User: One tyrosine stands out in this target site, an aromatic ring with a hydroxyl among many methionines, isoleucines and asparagines. The target is the N-terminal domain of a lysozyme inhibitor LprI protein from Acinetobacter, and the binder is a 66-residue helical minibinder. These are the starting sequences.

Target: MIYRFTLTLCSIVLSSGLSTQSFAEPSTQKLTQEQYDQCIQTYTDQVNETKHILDEAHSTITAIEQHQAFCSRLDAYQAIARISIENLELNTANMMLMIANNFLDRQKQSIEQSGMTLERFCSIKK

Starting binder: MSALLRRLDGRDSWRHALAILDYFREVRARGGRLDDAILRQVRRFIGEEAAAQLLAAFEREERRRR

The predicted pose of the binder on its target:
Amino acid sequence: MIYRFTLTLCSIVLSSGLSTQSFAEPSTQKLTQEQYDQCIQTYTDQVNETKHILDEAHSTITAIEQHQAFCSRLDAYQAIARISIENLELNTANMMLMIANNFLDRQKQSIEQSGMTLERFCSIKK
Amino acid sequence: MSALLRRLDGRDSWRHALAILDYFREVRARGGRLDDAILRQVRRFIGEEAAAQLLAAFEREERRRR
């Protein structure tokens, strides 16, 4: 029962930054270490769930499945980067930002050579 | 779609190790220590065996510098 409320915290905290009614730092979303760790765990699990599709050679995985898994992984790294840069004082945040940016920068460079953006590429499915 | 997917390198395995190794070097350059929370998250991303191998390689590198 209680852990269900903590699992939804990442989405509420990220989307409810405006609900603080403070104008001092609208772009900053400060978390406790415990909240940050929970969010990072959720997004890490999301990345790891895509490994069997993206990180292994497969003749049976369709292009649609690969596209969905890639965009799910992209979403997770974008969330990791956002909460990490807003909370750089917390433990692991610098490491997680470095990992997330390494992935994001590589994909961004590759897709820009084709005249496409990651946002357009991942909006096609939904 | 397939052509774009092939141009994108969505795989993480060896590239995570390189990023993590760069992070380890940065921590040590600042005089810091690799604490348990850092090592636990590394194991979560790359697995226990790869994490142990990476840490051992980093520690061997550090000893040779001395």
């Amino acid at each position: 029962m209680i852990y269900r409320f903590t699992l939804t915290l990442c989405s509420i905290v990220l989307s409810s930054g405006l609900s603080t009614q403070s104008f001092a730092e609208p772009s900053t979303q400060k978390l406790t270490q415990e909240q940050y760790d929970q969010c990072i765990q959720t997004y890490t699990d999301q990345v790891n769930e895509t490994k069997h599709i993206l990180d292994e050679a497969h003749s049976t995985i369709t292009a649609i499945e690969q596209h969905q898994a890639f965009c799910s992984r992209l979403d997770a790294y974008q969330a990791i980067a956002r909460i990490s840069i807003e909370n750089l004082e917390l433990n692991t945040a610098n490491m997680m930002l470095m990992i997330a940016n390494n992935f994001l920068d590589r994909q961004k460079q590759s897709i820009e050579q084709s005249g496409m953006t990651l946002e357009r590429f991942c909006s096609i499915k939904k | 779609m397939s052509a774009l997917l092939r141009r994108l390198d969505g795989r993480d395995s060896w590239r995570h190790a390189l990023a993590i190794l760069d992070y380890f070097r940065e921590v040590r350059a600042r005089g810091g220590r690799l604490d348990d929370a850092i090592l636990r998250q590394v194991r979560r991303f790359i697995g226990e065996e790869a994490a142990a191998q990476l840490l051992a390689a980093f520690e061997r590198e550090e000893r040779r510098r001395r």

What does the binder do around that tyrosine?

Model: It is the target's Tyr77. In the starting model, binder Asp12 and His16 on helix 2 hydrogen-bond to it, and Phe45 on helix 3 packs against it. Every structure here, and every verdict on whether a mutation helps or hurts binding, is computed, not measured. The starting design is the first incumbent, and each variant is compared with the incumbent of its moment.

User: Take R7H with Y23R. Arg7, on helix 1, hydrogen-bonds to the target's Gln113 and Ser114; Tyr23, on helix 2, packs against Asn94, Met95 and Met98. What happens?

Model: This variant is a far poorer predicted binder, so the incumbent stays. The model gives no reliable placement for it, so new contacts can't be read. Swapping an aromatic ring for a charge beside two methionines may contribute, but the pair doesn't show which mutation matters.

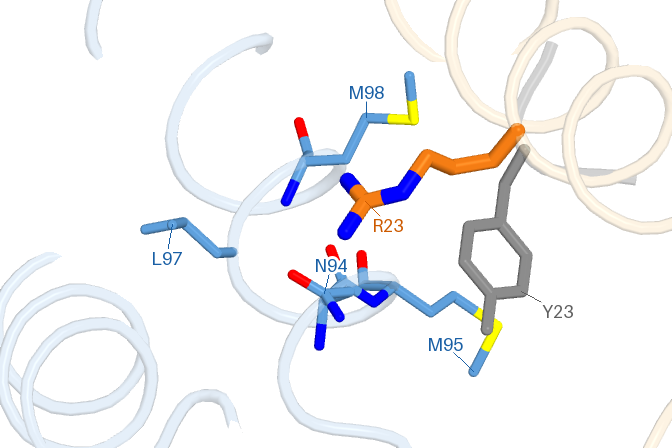
Y23R laid onto the earlier design's pose, near target Asn94, Met95, Leu97 and Met98; old side chain gray, new one orange, target residues blue. Dashes in these pictures mark polar contacts in a single prediction; some don't hold up in repeat predictions, and the text doesn't count them.

User: And L8M? Leu8 sits on helix 1 against the target's Phe70, Gln107, Ile111 and Phe121.

Model: The modelled interaction gets weaker, and the incumbent is kept. Both side chains are hydrophobic, so polarity doesn't explain it. With no trustworthy pose for Met8, the cause stays open.

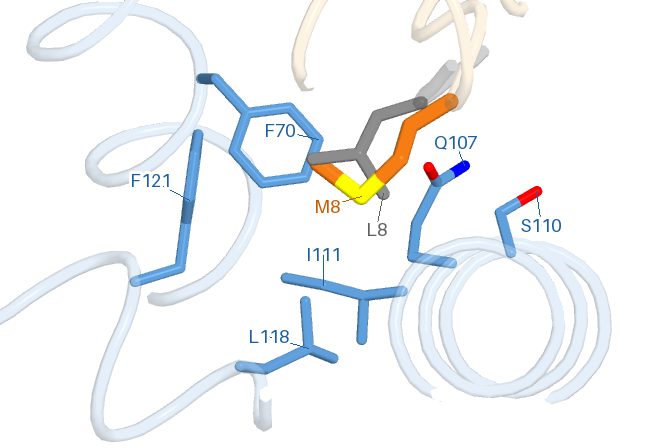
L8M beside target Phe70, Gln107, Ser110, Ile111, Leu118 and Phe121.

User: Next is S13V, on helix 2, where the serine has no steady contact with the target.

Model: It is less likely to bind, by the model, and is dropped. Valine removes a hydroxyl and adds a greasy surface, but the pose is too uncertain to say whether that is the reason.

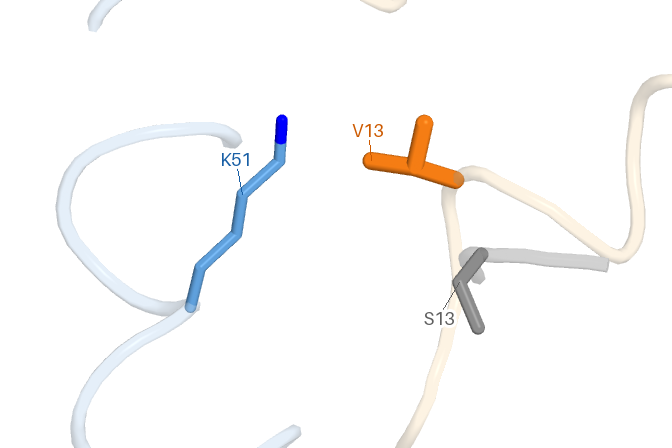
S13V, with target Lys51 shown.

User: What about A19V? Ala19 is in the middle of helix 2 and touches only Asn102 of the target.

Model: Here the variant is a far better predicted binder and becomes the incumbent. Val19 keeps Asn102 and adds Met98 and Ile99. The likely gain is a slightly larger hydrophobic side chain meeting hydrophobic neighbors.

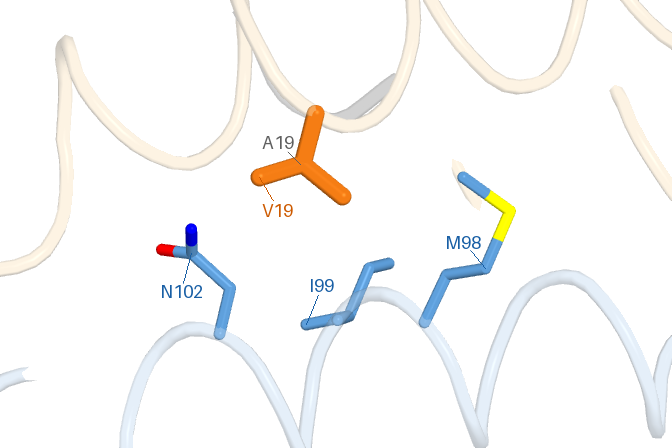
A19V against target Met98, Ile99 and Asn102.

User: With Val19 in place, try D22Y. Asp22, also on helix 2, only grazes the target's Met98.

Model: Binding is predicted to be much weaker, so the Val19 design remains the incumbent. Tyr22 does pack against Met98, yet binder Phe45 loses its contact with Val47. One new contact evidently doesn't guarantee a gain, and the contacts don't fully account for so large a drop.

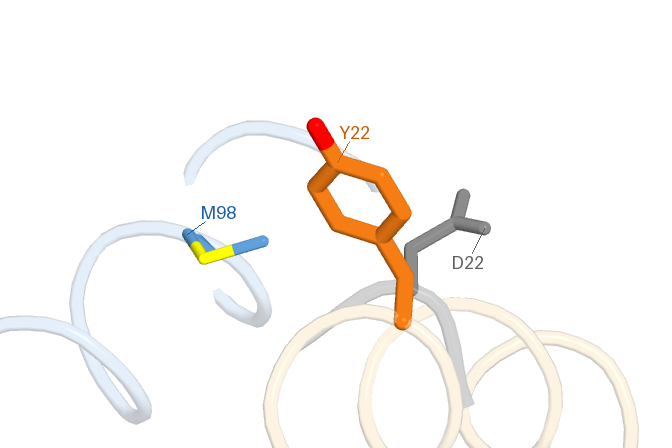
D22Y near target Met98.

User: Now H16I. His16 hydrogen-bonds to Tyr77 and packs on both Tyr77 and Ile99.

Model: By the model, this one is more likely to bind, and it replaces the incumbent. Ile16 gives up Tyr77 altogether and keeps Ile99, a hydrophobic match that may help. Elsewhere, Asp12 gains Phe103, while Leu8 loses Gln107 and Asp9 loses its backbone hydrogen bond to Arg106.

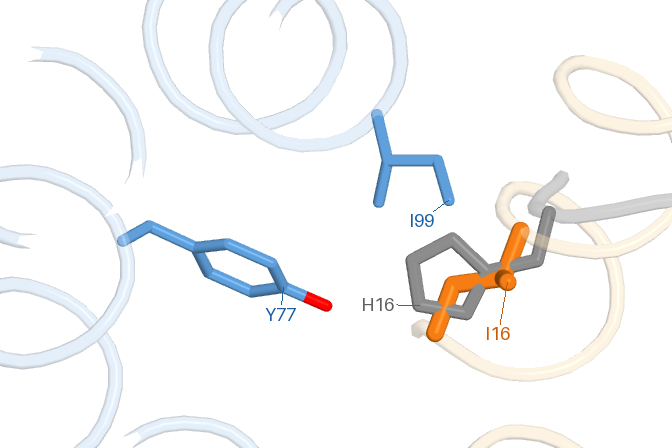
H16I with target Tyr77 and Ile99.

User: Position 23 again, this time alone: Y23K.

Model: The prediction falls sharply, and the incumbent holds. Lys23 hydrogen-bonds to Asn94 and still touches Met95, but Met98 is lost. Trading an aromatic ring for a charged chain probably suits these methionines poorly. Two more distant contacts, Leu4 with Met116 and the Gly10 backbone with Arg73, also vanish.

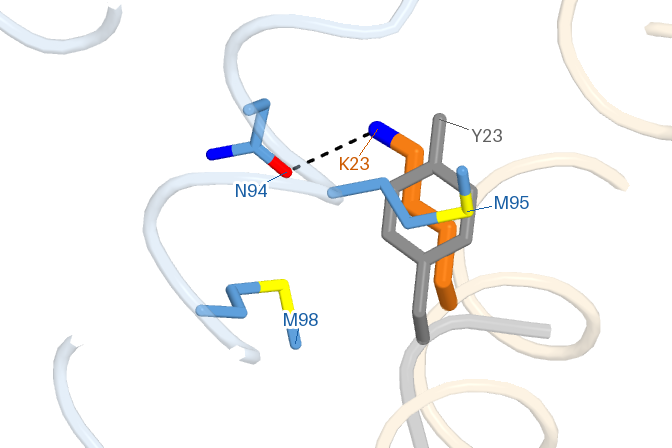
Y23K among target Asn94, Met95 and Met98.

User: Consider S2F together with F45W. Ser2, in the N-terminal loop, grazes Ala63. Phe45, on helix 3, packs on Thr44, Tyr77 and Met96, and its backbone hydrogen-bonds to Lys51.

Model: The pair makes a far poorer predicted binder and is not carried forward. Trp45 touches more of the target, adding Val47, Ile80 and Ile99, but the backbone hydrogen bond to Lys51 goes. Phe2 finds no steady contact. The bulkier tryptophan may fit less well, though the two mutations can't be separated.

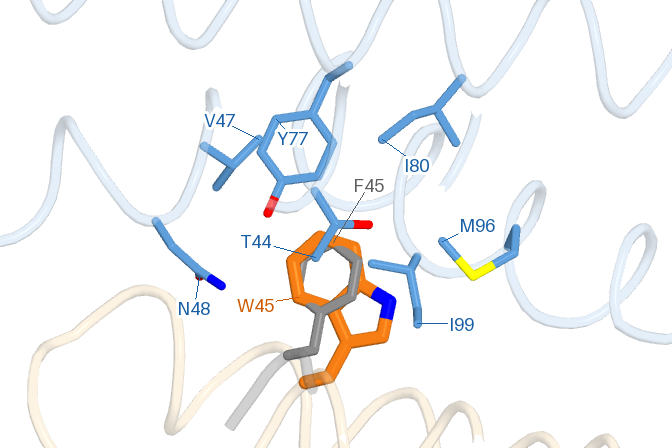
F45W with target Thr44, Val47, Asn48, Tyr77, Ile80, Met96 and Ile99.

User: Back to position 13 with S13P. In the incumbent, Ser13 just reaches the target's Asp55.

Model: There is no real change in predicted binding, so the incumbent stays. Pro13 packs on Asp55 and Leu8 recovers Gln107, but the Gly10 backbone loses its hydrogen bond to Arg73. These gains and losses may roughly cancel.

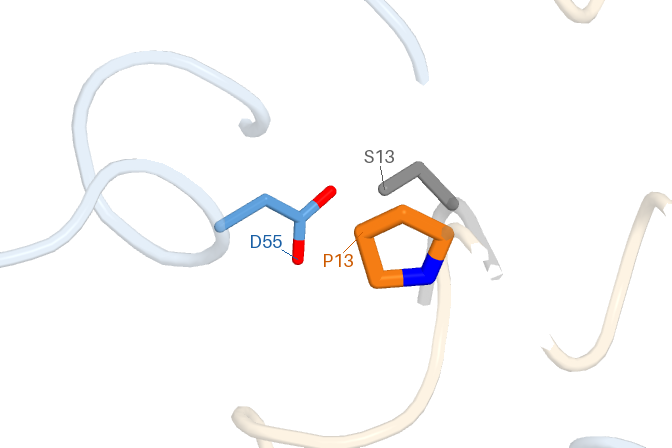
S13P beside target Asp55.

User: Then S13T plus I16D, two neighboring stretches of helix 2 altered at once.

Model: The modelled interaction gets stronger, and this variant is the new incumbent. Asp16 hydrogen-bonds to Tyr77 and retains Ile99, while Thr13 only grazes Lys51 and Asp55. Asp12 gains a salt bridge with Arg73, though Asp9 loses one with Arg106 and Leu4 and Leu8 each lose a contact. A small acidic side chain may suit the polar tyrosine, but the credit can't be divided between the mutations.

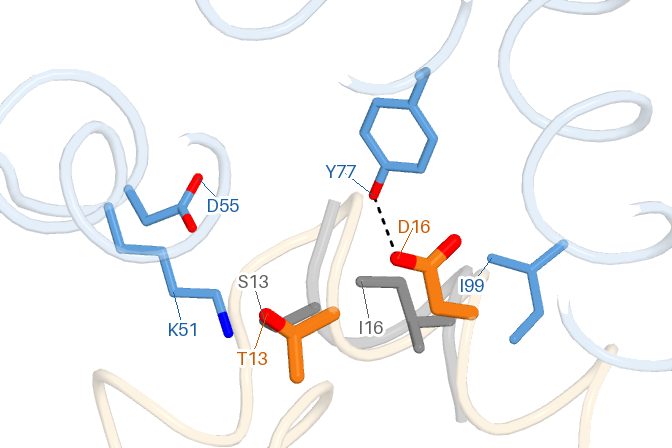
I16D and S13T near target Lys51, Asp55, Tyr77 and Ile99.

User: Does Q41M change things? Gln41, on helix 3, hydrogen-bonds to Thr44 and packs on Met95 and Met96.

Model: It does, for the worse: the variant is a poorer predicted binder, and the incumbent is unchanged. Met41 keeps both methionines and adds Ile40 and Thr92, but cannot replace the side-chain hydrogen bond to Thr44. That lost polar contact may outweigh the extra packing.

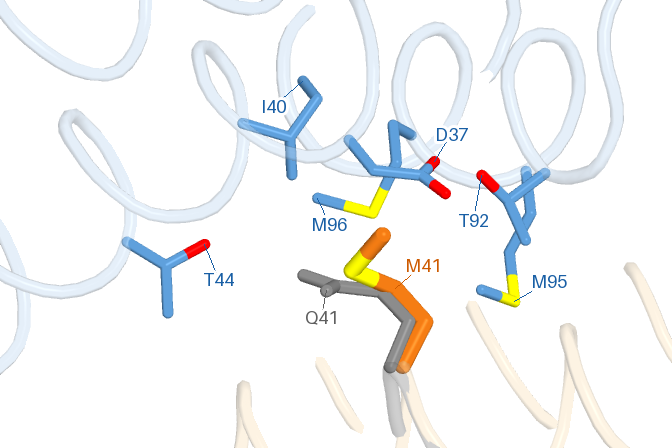
Q41M with target Asp37, Ile40, Thr44, Thr92, Met95 and Met96.

User: Position 16 now holds aspartate. What of D16Y?

Model: Predicted binding drops a long way, and Asp16 stays. Tyr16 still hydrogen-bonds to Tyr77 and packs on both Tyr77 and Ile99, so its own contacts look good. However, Phe45 loses Val47 and Ile80, and Ile38 loses Thr92. The larger side chain may disturb helix 3's packing.

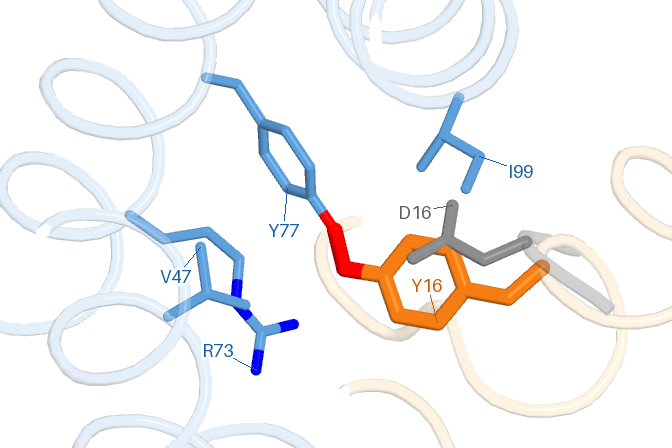
D16Y near target Val47, Arg73, Tyr77 and Ile99.

User: Try D16R with F45E, a charge reversal on helix 2 and a new charge on helix 3.

Model: This double variant is much less likely to bind, by the model, and is set aside. Arg16 keeps Tyr77 and Ile99 but lies near the like-charged Lys51, and Asp12 loses its salt bridge with Arg73. Glu45 keeps only Ile99 of Phe45's six packing partners, and the backbone bond to Lys51 is gone. A charge probably suits that mostly hydrophobic patch badly, though the mutations are tested only together.

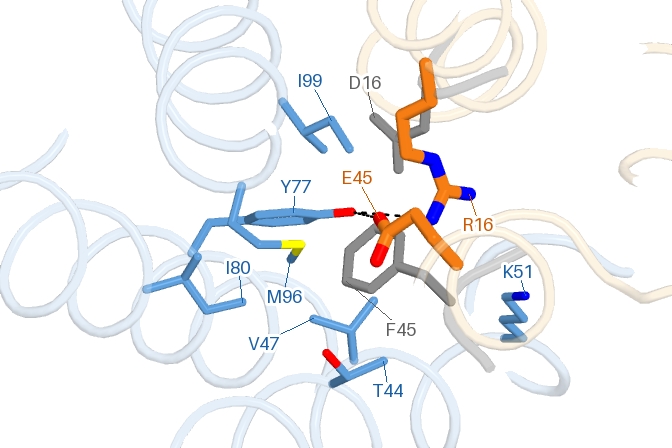
F45E and D16R with target Thr44, Val47, Lys51, Tyr77, Ile80, Met96 and Ile99.

User: How about D12L with A37Y? Asp12 forms salt bridges with Arg73 and Arg106; Ala37, on helix 3, grazes Asn91 and Thr92.

Model: A far weaker interaction is predicted, so the incumbent survives. Leu12 packs on Lys51, Arg73, Tyr77 and Phe103 but cannot form a salt bridge. Tyr37 reaches Gln33 and Asn91, while Asp35 loses its hydrogen bond to Asn91 and Ile38 loses Thr92 and Met95. Losing the charge pairing is a plausible cause, but Tyr37 may share the blame.

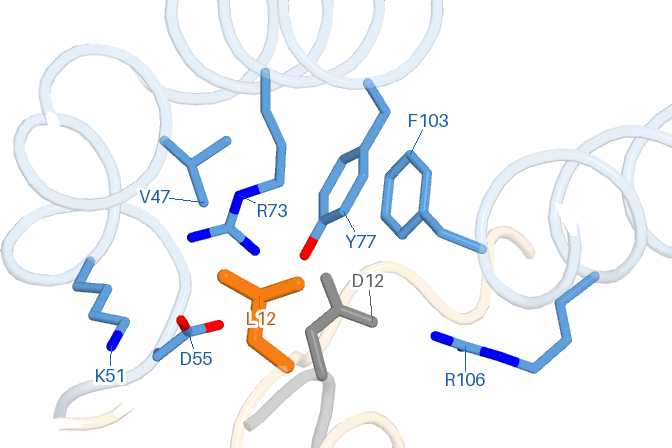
D12L with target Val47, Lys51, Asp55, Arg73, Tyr77, Phe103 and Arg106.

User: I38T is next. Ile38, on helix 3, packs on Thr92 and Met95.

Model: The prediction barely moves, and the incumbent is kept. Thr38 holds Met95 and gives up Thr92, so this spot seems to tolerate a smaller, more polar side chain.

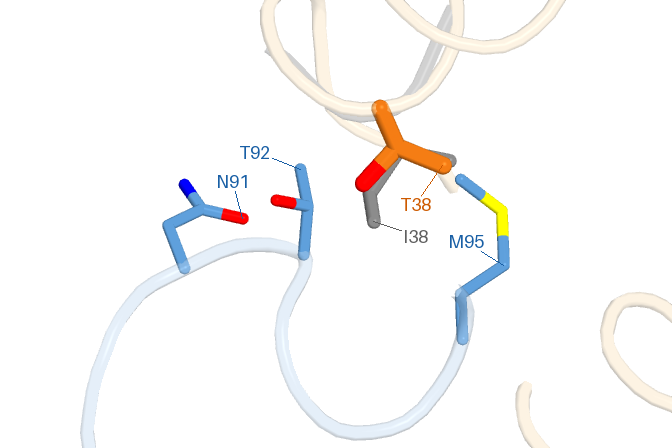
I38T near target Asn91, Thr92 and Met95.

User: And D35E, in the loop before helix 3, where Asp35 hydrogen-bonds to Asn91?

Model: It scores level with the incumbent, which remains. Glu35 only grazes Asn91, so the hydrogen bond is lost at little predicted cost. The bond may simply contribute little.

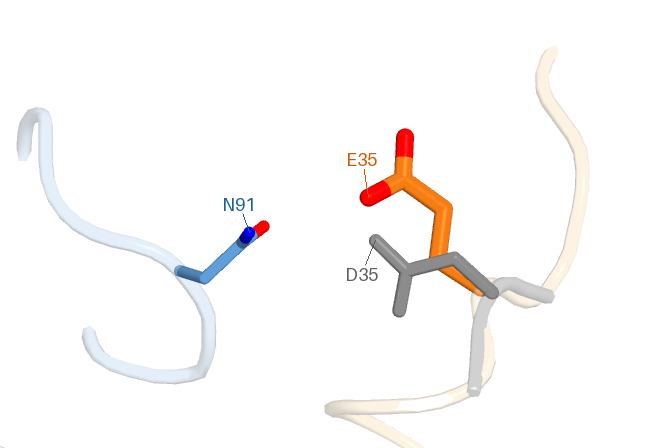
D35E beside target Asn91.

User: Suppose position 35 becomes serine while Val42, which packs on Met95 from helix 3, is trimmed: D35S with V42A.

Model: Again predicted binding is about equal, and the incumbent stands. Ser35 has no steady contact, and Ala42 just brushes Met95. Both contacts look modest in the model, at least when lost together.

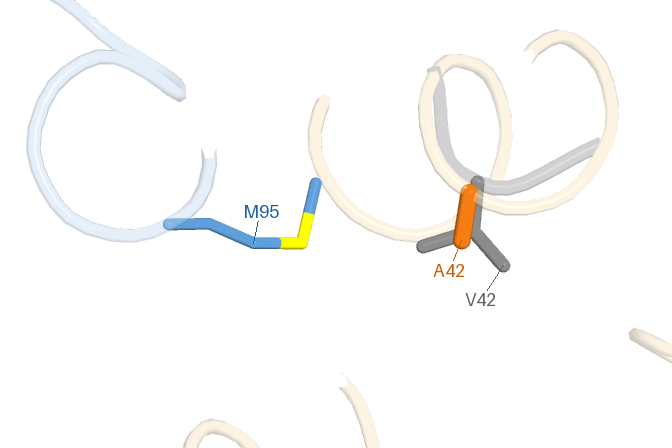
V42A near target Met95.

User: Return to position 19 with V19W.

Model: That is a much poorer predicted binder, so Val19 stays. Trp19 keeps Asn102 but loses Met98 and Ile99, and Asp12 loses both salt bridges and its Phe103 contact. The tryptophan is probably too bulky here, despite being hydrophobic.

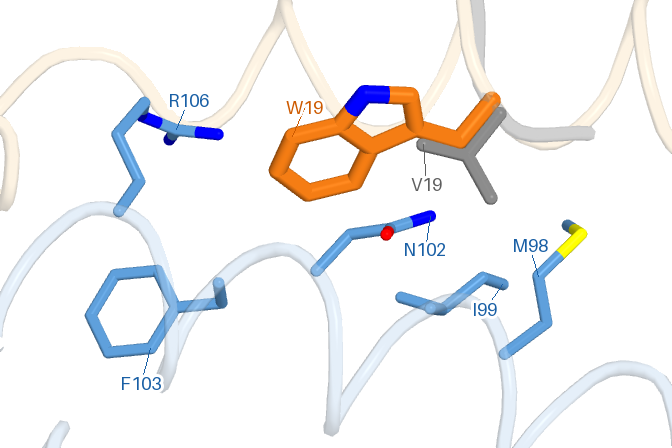
V19W with target Met98, Ile99, Asn102, Phe103 and Arg106.

User: And V19E at the same place?

Model: It too weakens the modelled interaction, though less drastically, and the incumbent is retained. Glu19 hydrogen-bonds to Asn102 but abandons Met98 and Ile99. A charged side chain likely pairs poorly with those two hydrophobic residues.

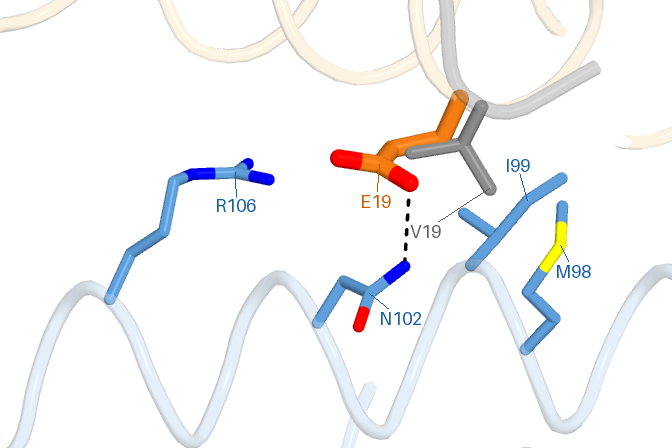
V19E with target Met98, Ile99, Asn102 and Arg106.

User: Which design is best overall?

Model: The incumbent carrying S13T, H16D and A19V, a far better predicted binder than the start. Whether it binds in reality is unknown.

Final binder: MSALLRRLDGRDTWRDALVILDYFREVRARGGRLDDAILRQVRRFIGEEAAAQLLAAFEREERRRR

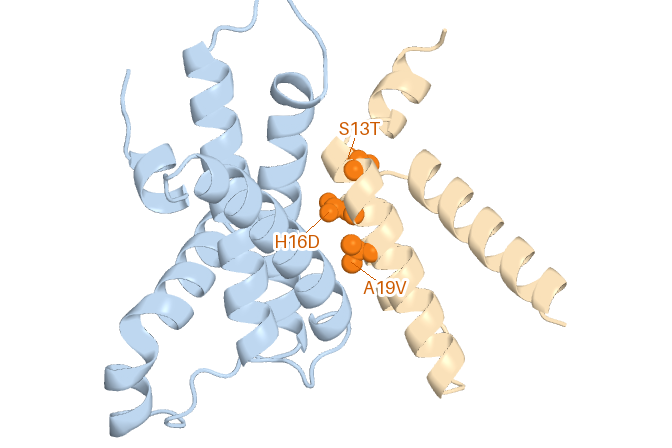
The whole final complex, target pale blue and binder pale orange, with the side chains that differ from the start as orange spheres.

User: So what does this target want from a binder?

Model: The predictions favor a compact hydrophobic side chain at position 19, facing Met98, Ile99 and Asn102: valine does better than alanine, tryptophan or glutamate. At 23 they favor tyrosine over lysine against the methionines, with arginine also failing, though alongside another mutation.

Phenylalanine is the safest choice at 45, in the patch around Tyr77, Met96 and Ile99. Tryptophan and glutamate both do badly there, but each arrives with a second mutation. Near Arg73 and Arg106, keeping Asp12 looks sensible, with the same caution about its partner.

At 16, isoleucine improves on histidine, and aspartate comes out ahead once Thr13 joins it; tyrosine fails, as does arginine in its pair. Glutamine at 41 keeps a useful polar link to Thr44, and leucine at 8 is preferred to methionine. Positions 35 and 38 look forgiving, and 42 probably is too.

Avoid positive charge at 23, bulk at 19 and tyrosine at 22. Above all, don't just count contacts: several variants gain some and are still predicted to bind worse.